Client: Which surface of the target does this minibinder cover? The target is a putative transcriptional regulator from Erythrobacter, possibly a single domain of it.

Target sequence: MRSASFDKGEVIDSIMRAFWEHGYEATSIQTLEAATGLKRQSLYNAFGNKDAMFELAADRYDLVVSRRLLAALDNDDPRAALSDFFAAQLAVLEDAGQPAGCFVAGGQQELANRADTAIGEKMSALIGVQYSALVAAFERWKEQGALTDDADPQALAGAVMALVRGQSVLGRSQSASDIIARTAKTLPDLFERYYAH

Starting binder: SNKFVLYYLLHILKKGLKKGEDAKDVIKKVKKEAEKKKKFIKEFADDLDEDEVKKALSYLDEIIKAAENLSSEPDLYELIAFIARRI

Backbone model:
Amino acid sequence: MRSASFDKGEVIDSIMRAFWEHGYEATSIQTLEAATGLKRQSLYNAFGNKDAMFELAADRYDLVVSRRLLAALDNDDPRAALSDFFAAQLAVLEDAGQPAGCFVAGGQQELANRADTAIGEKMSALIGVQYSALVAAFERWKEQGALTDDADPQALAGAVMALVRGQSVLGRSQSASDIIARTAKTLPDLFERYYAH
Amino acid sequence: SNKFVLYYLLHILKKGLKKGEDAKDVIKKVKKEAEKKKKFIKEFADDLDEDEVKKALSYLDEIIKAAENLSSEPDLYELIAFIARRI
Repeated sequence: MRSASFDKGEVIDSIMRAFWEHGYEATSIQTLEAATGLKRQSLYNAFGNKDAMFELAADRYDLVVSRRLLAALDNDDPRAALSDFFAAQLAVLEDAGQPAGCFVAGGQQELANRADTAIGEKMSALIGVQYSALVAAFERWKEQGALTDDADPQALAGAVMALVRGQSVLGRSQSASDIIARTAKTLPDLFERYYAH
Repeated sequence: SNKFVLYYLLHILKKGLKKGEDAKDVIKKVKKEAEKKKKFIKEFADDLDEDEVKKALSYLDEIIKAAENLSSEPDLYELIAFIARRI
């Protein structure tokens, strides 16, 4: 097969953005043809069916977005780590080159009733990755003495996820851009009582 | 960080355990998903630097090797512990 006009990296990014913008159900094969510039036979041959393309889109999002957000948590200073994490989240929401909102937040809401399908399991796994990474970070900080004794890593990880999801929902509205930017600067301070100093 | 693949596979293991799925099936699923993630990284992660790719593939290879010939519920717990120690 000759694919001289076909860069897989650019094509998977276009597929990811289509699902990110429109969601799973509203993204038809015609939408994917328009987004990629490829005919459906080329898409099917390279990437599989719609569900397979959605799974690849989720993997691409995990690689490009989630991995970079989670890297902020590798800092041993929880205040600095959470500050960097929320700043990175804001940068994702403000990126004019990407769709509004969050692929994971949107997929979580849309596919809640499909938990026993491959695409539902994929969304569950992406959510699980984010939660488990946050729990692990809070557990490490507590073990290191960087958090107060009453800090509950699972509860604090859940609170961070709720804030991220709320920011993602607000990020779907351009009229909320000032709210998001202003709120993002305050988010690390909401955890002030849990930093041990 | 390069640990995103570890969190992904750990989630699958813990979910299967919590749902009471057959250990052989859960371990087979994790191995299959690790192989799929390896293929994905090799094919679609050309915008990562070489060290990040190498580390992610190394984690996946370790997990695939650790999962070989495992099939029992005690093996499932050992695989969970194996992955968790690398986080």

Consultant: It covers a mostly helical face. The binder's first helix lies along the target's K122 to A136. Its second helix and the following loop reach the target's I12, F47, L56 and L63, amid charged residues such as D59, R60 and R67. All structures and binding outcomes here are computational predictions, and none has been measured.

Client: How does the first candidate, Y7R+L13A+L48I+Y77K, fare?

Consultant: The calculation favors it, and it becomes the parent sequence. Binder R7 keeps tyrosine's contacts with the target's V129 and A133 but leaves S132 and A136. I48, like the leucine before it, rests against the target's L63 and R67, while positions 13 and 77 make no lasting contact. These contacts don't explain the gain, and no single mutation can be credited.

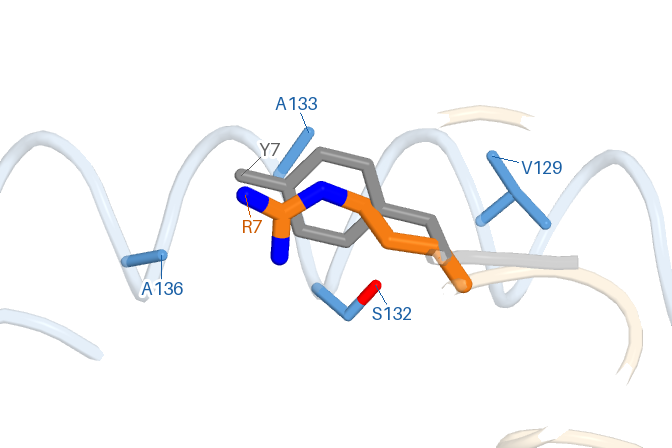
Y7R beside the target's V129, S132, A133 and A136, with the old side chain gray, the new one orange and target residues blue. Each close-up shows one of several predicted models, with close polar atoms joined by dashes; the text goes by what most predictions agree on, which may be fewer bonds.

Client: What about F4Y+Y8A+A45V+I48V?

Consultant: It is strongly disfavored. Alanine at binder position 8 loses tyrosine's hydrogen bond to the target's K122 and its contact with A125 and L126. Y4 shifts from the target's L63 to hydrogen-bond with D62, and the shorter V48 only grazes L63. V45 now meets L63, but apparently cannot make up for the lost packing.

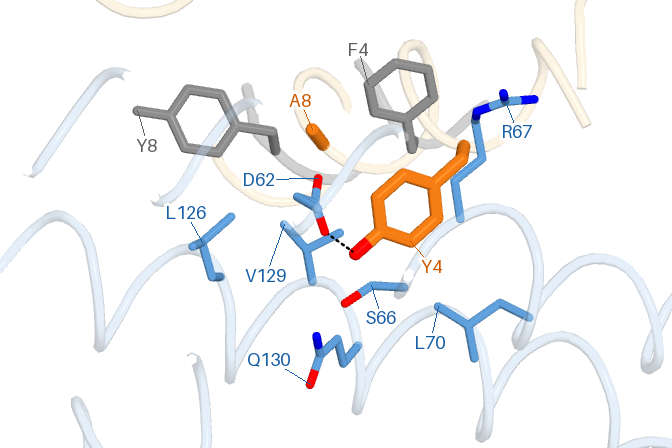
F4Y and Y8A near the target's D62, R67, L126 and V129.

Client: And H11Q+K15L?

Consultant: This pair is favored and joins the parent sequence. Binder Q11 retains histidine's contacts with the target's A125 and G128 and adds V129. Where lysine hardly reached the target's S124, L15 settles against S124 and A125, and the binder's I12 also meets A125. Fuller coverage of these small, exposed residues probably helps.

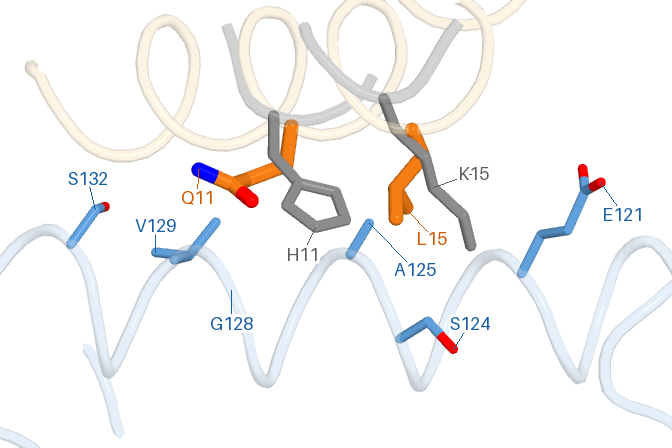
H11Q and K15L along the target's S124, A125, G128 and V129.

Client: What happens with F40Y+F44M?

Consultant: The calculation disfavors it by a wide margin. Binder Y40 loses phenylalanine's contact with the target's R60. M44 still touches the target's I12, F47 and L56, but gives up K8 and a backbone hydrogen bond to R60. An added hydroxyl and a flexible chain may fit this patch less snugly than the phenyl rings do.

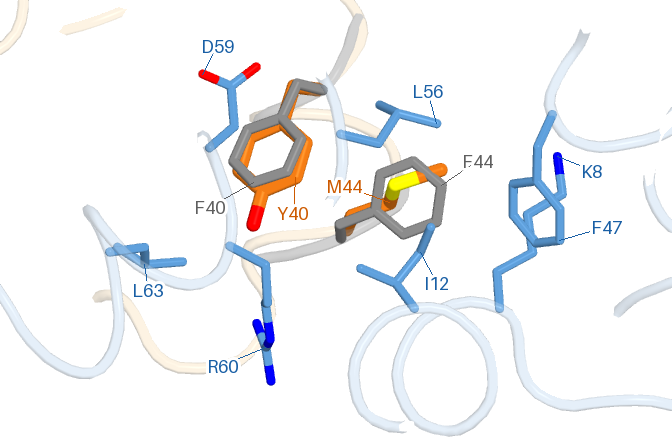
F40Y and F44M among the target's I12, F47, L56, R60 and L63.

Client: How about Y8F+K19H+E21K+K37H?

Consultant: It is heavily disfavored, and no reliable binding arrangement emerges. In the parent sequence, Y8 hydrogen-bonds to the target's K122, while K19 and K37 pair with the target's E121 and D59. Removing that hydroxyl and those charges could outweigh relieving the repulsion between binder E21 and target E121, but there are no new contacts to judge from.

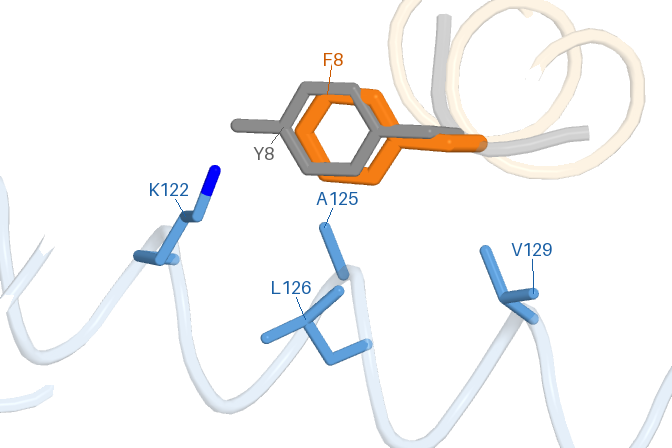
Y8F beside the target's K122, A125, L126 and V129.

Client: And R7K+K29E+K37Q+F44Y?

Consultant: That is also strongly disfavored, with the binder's placement uncertain. K29E puts an acid where lysine paired with the target's E121, and K37Q removes the charge facing the target's D59. F44Y brings a hydroxyl to a largely nonpolar patch. Any of these could contribute, as could R7K.

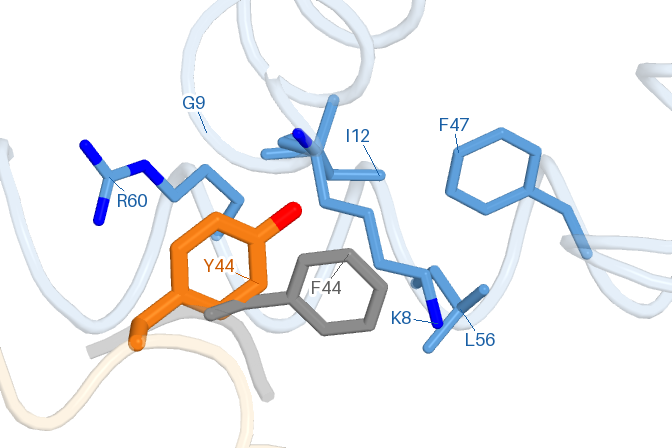
F44Y, laid onto the parent sequence's pose, near the target's I12, F47, L56 and R60.

Client: What does K36R+K37R+F44I+D47Y do?

Consultant: It is sharply disfavored and yields no trustworthy complex. The arginines preserve the positive charges that faced the target's E55 and D59. The likelier costs are therefore the binder's F44 ring and D47's salt bridge with the target's R60.

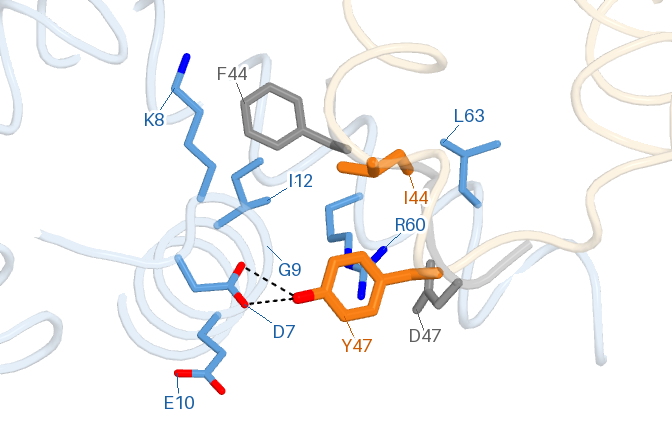
F44I and D47Y near the target's K8, I12, R60 and L63.

Client: What about L15R+K29R+E33D+D47A?

Consultant: The calculation comes out far against it. Binder R15 keeps leucine's contacts and adds a salt bridge to the target's E121, but R29 loses the one lysine made there. D33 no longer sits near the like-charged target E55. A47 cannot pair with the target's R60, although binder D46 takes over. With charge pairs mostly exchanged, the contacts don't account for so large a drop.

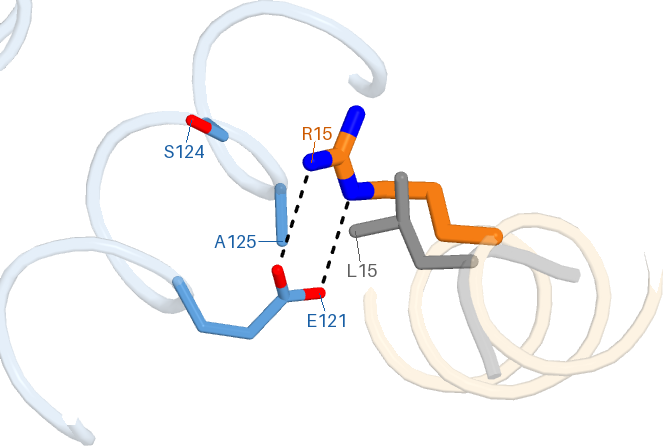
L15R beside the target's E121, S124 and A125.

Client: How does F4W+R7M+Y8A+D47Q compare?

Consultant: It is disfavored by a large margin. Binder W4 and M7 keep their predecessors' contacts and add others, but A8 merely brushes the target's V129, abandoning K122, A125 and L126. Q47 reduces the salt bridge with target R60 to a hydrogen bond, and binder F44 loses the target's K8 and F47. The interface seems to loosen under both helices.

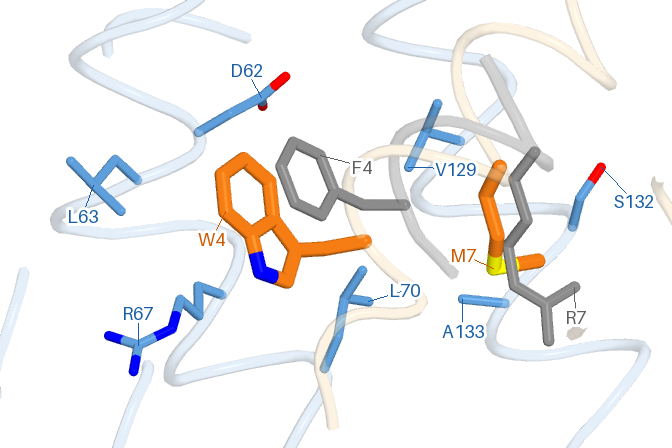
F4W and R7M near the target's L63, R67, V129 and A133.

Client: And R7V+L15G?

Consultant: The pair is strongly disfavored. Binder V7 still reaches the target's V129 and A133, plus S132, but G15 loses leucine's hold on S124 and A125. The binder's Y8 and Q11 shed contacts too. Glycine offers no side chain and tends to destabilize helices, making it the likelier cause.

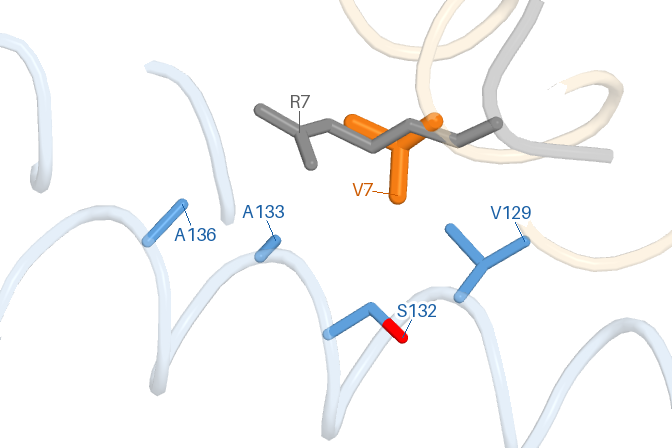
R7V facing the target's V129, S132, A133 and A136.

Client: What comes of R7E+F44L+D47Y+I48W?

Consultant: It is disfavored. Binder E7 trades the target's A133 for a hydrogen bond to S132, and L44 no longer reaches the target's F47. Y47 lies against target V64, leaving R60 to binder D46. W48 keeps the target's L63 but loses R67, as does binder E52. Weaker engagement of F47 and R67 may explain the decline.

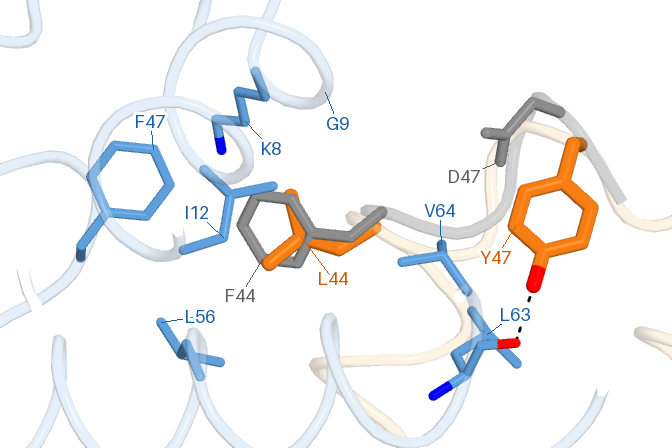
F44L and D47Y near the target's I12, F47, L56 and V64.

Client: And F4K+Y8F+E43Q+F44I?

Consultant: This candidate is heavily disfavored. Binder K4 forms a salt bridge with the target's D62 but leaves L63 and R67. F8 stays against the target's K122 without a hydrogen bond, and Q43 loses the salt bridge to target K8. I44 leaves the patch around the target's F47 for L63. One new charge pair seems a poor return for these losses.

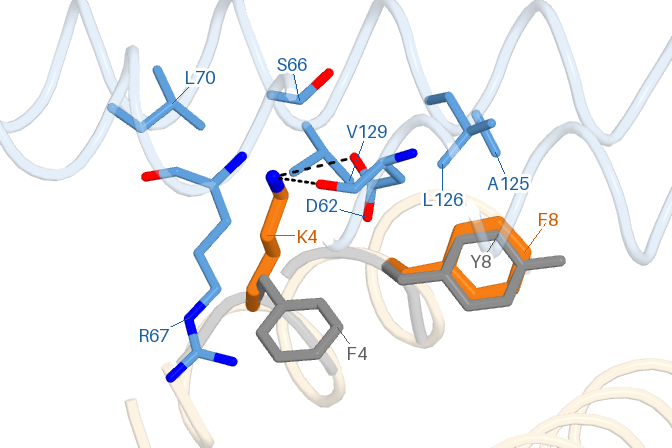
F4K and Y8F near the target's D62, R67, A125 and L126.

Client: What about R7M+Q11S+L15H+F40Y?

Consultant: The calculation strongly disfavors it. Binder M7 keeps arginine's contacts. S11 hydrogen-bonds to the backbone of target A125 but loses V129, and H15 makes no lasting contact. Y40 hydrogen-bonds to the backbone of target R60 while leaving L63. The new hydrogen bonds apparently don't repay the lost nonpolar contact.

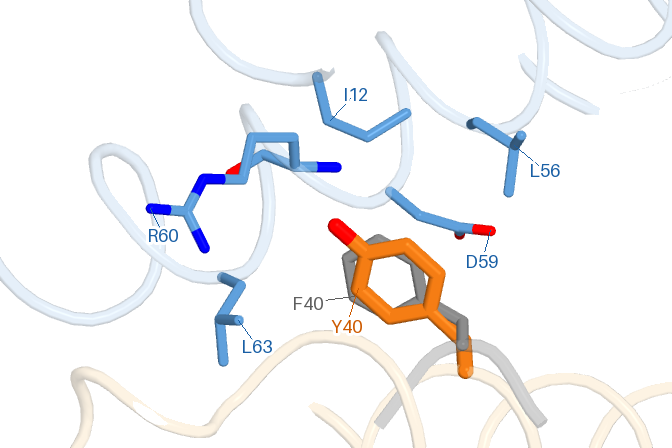
F40Y among the target's L56, D59, R60 and L63.

Client: How does R7Q+K19Q fare?

Consultant: It is disfavored. Binder Q7 keeps the target's V129 but exchanges A133 for S132, and Q19 only skims target E121, where lysine formed a salt bridge. Both mutations remove a positive charge, which may matter beside an acid-rich surface.

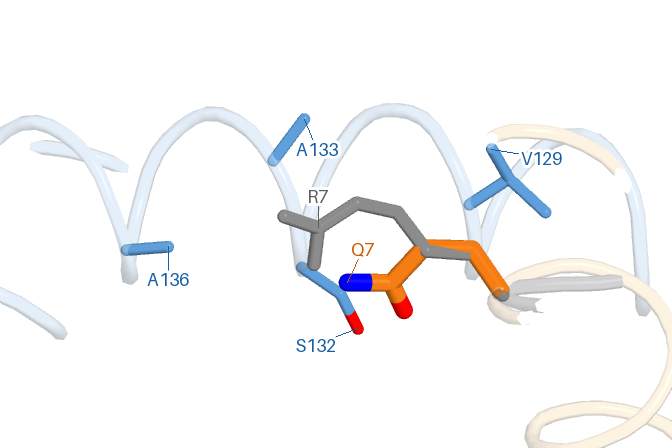
R7Q beside the target's V129, S132, A133 and A136.

Client: And L15E+F44M?

Consultant: The calculation disfavors this pair. Binder M44 retains phenylalanine's contacts here, but E15 lets go of the target's S124 and A125. The binder's I12 also loses target A125, and K19 loses target E121. An acid near E121 may push this end of the helix away, though methionine could share the blame.

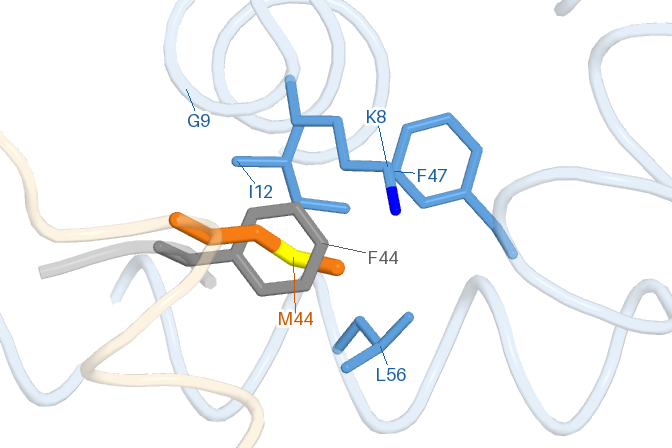
F44M against the target's K8, I12, F47 and L56.

Client: What about N2S+K29H+L76V+A81S?

Consultant: It is favored and becomes the parent sequence. Binder H29 replaces lysine's salt bridge to the target's E121 with a hydrogen bond and close packing. The binder's I12 now meets E121 too, while K19's salt bridge and E21's repulsion with it disappear. A snugger fit around E121 may help. Positions 2, 76 and 81 make no lasting target contact, but could act through the fold.

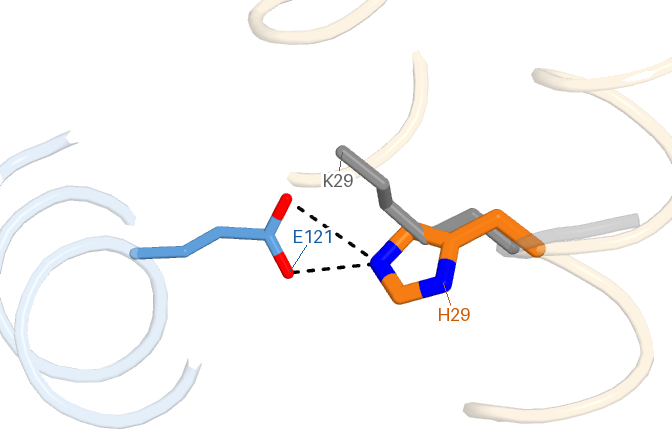
K29H beside the target's E121.

Client: And Q11L+K19T+D47Q+I48W?

Consultant: It is strongly disfavored, with no dependable placement on the target. It removes binder D47's salt bridge to target R60 and the lysine that now hydrogen-bonds to the backbone of target A115. It also alters the side chains covering the target's A125 and L63, so the cause can't be narrowed down.

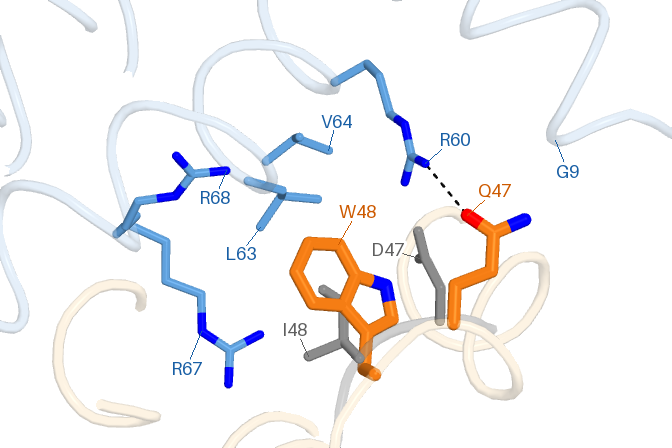
D47Q and I48W near the target's R60, L63, V64 and R67.

Client: Which design comes out best overall?

Consultant: The one carrying N2S+Y7R+H11Q+L13A+K15L+K29H+L48I+L76V+Y77K+A81S. The calculation favors it greatly over the starting binder, and its interface is predicted with confidence.

Final binder: SSKFVLRYLLQIAKLGLKKGEDAKDVIKHVKKEAEKKKKFIKEFADDIDEDEVKKALSYLDEIIKAAENLSSEPDVKELISFIARRI

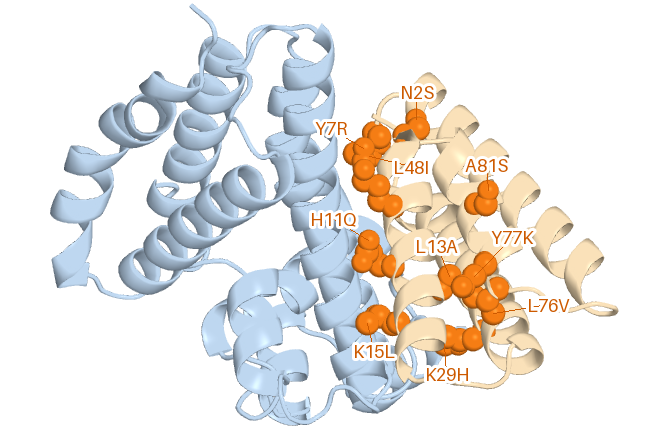
The final complex, with the target pale blue, the binder pale orange and side chains that differ from the start as orange spheres.

Client: So what does this target want from a binder?

Consultant: Since the mutations come in groups, each preference is an inference. The predictions favor aromatic anchors: binder F44 against the target's I12, F47 and L56, F40 against D59, R60 and L63, and F4, with I48, against L63 and R67. Binder Y8 offers both a ring for the target's A125 and L126 and a hydroxyl for K122.

Along the same target helix, they favor binder R7 over V129 and A133, Q11 over A125 to V129, L15 over S124 and A125, and H29 at E121. Around the rim, they favor complementary charges, with binder K36, K37, E43, D47 and E52 facing the target's E55, D59, K8, R60 and R67, respectively.

They disfavor candidates that replace the aromatic anchors, even with close relatives, put glycine or a polar residue in place of binder L15, or remove the charge of binder D47. Above all, avoid trading away well-fitted nonpolar contact for an extra hydrogen bond or salt bridge.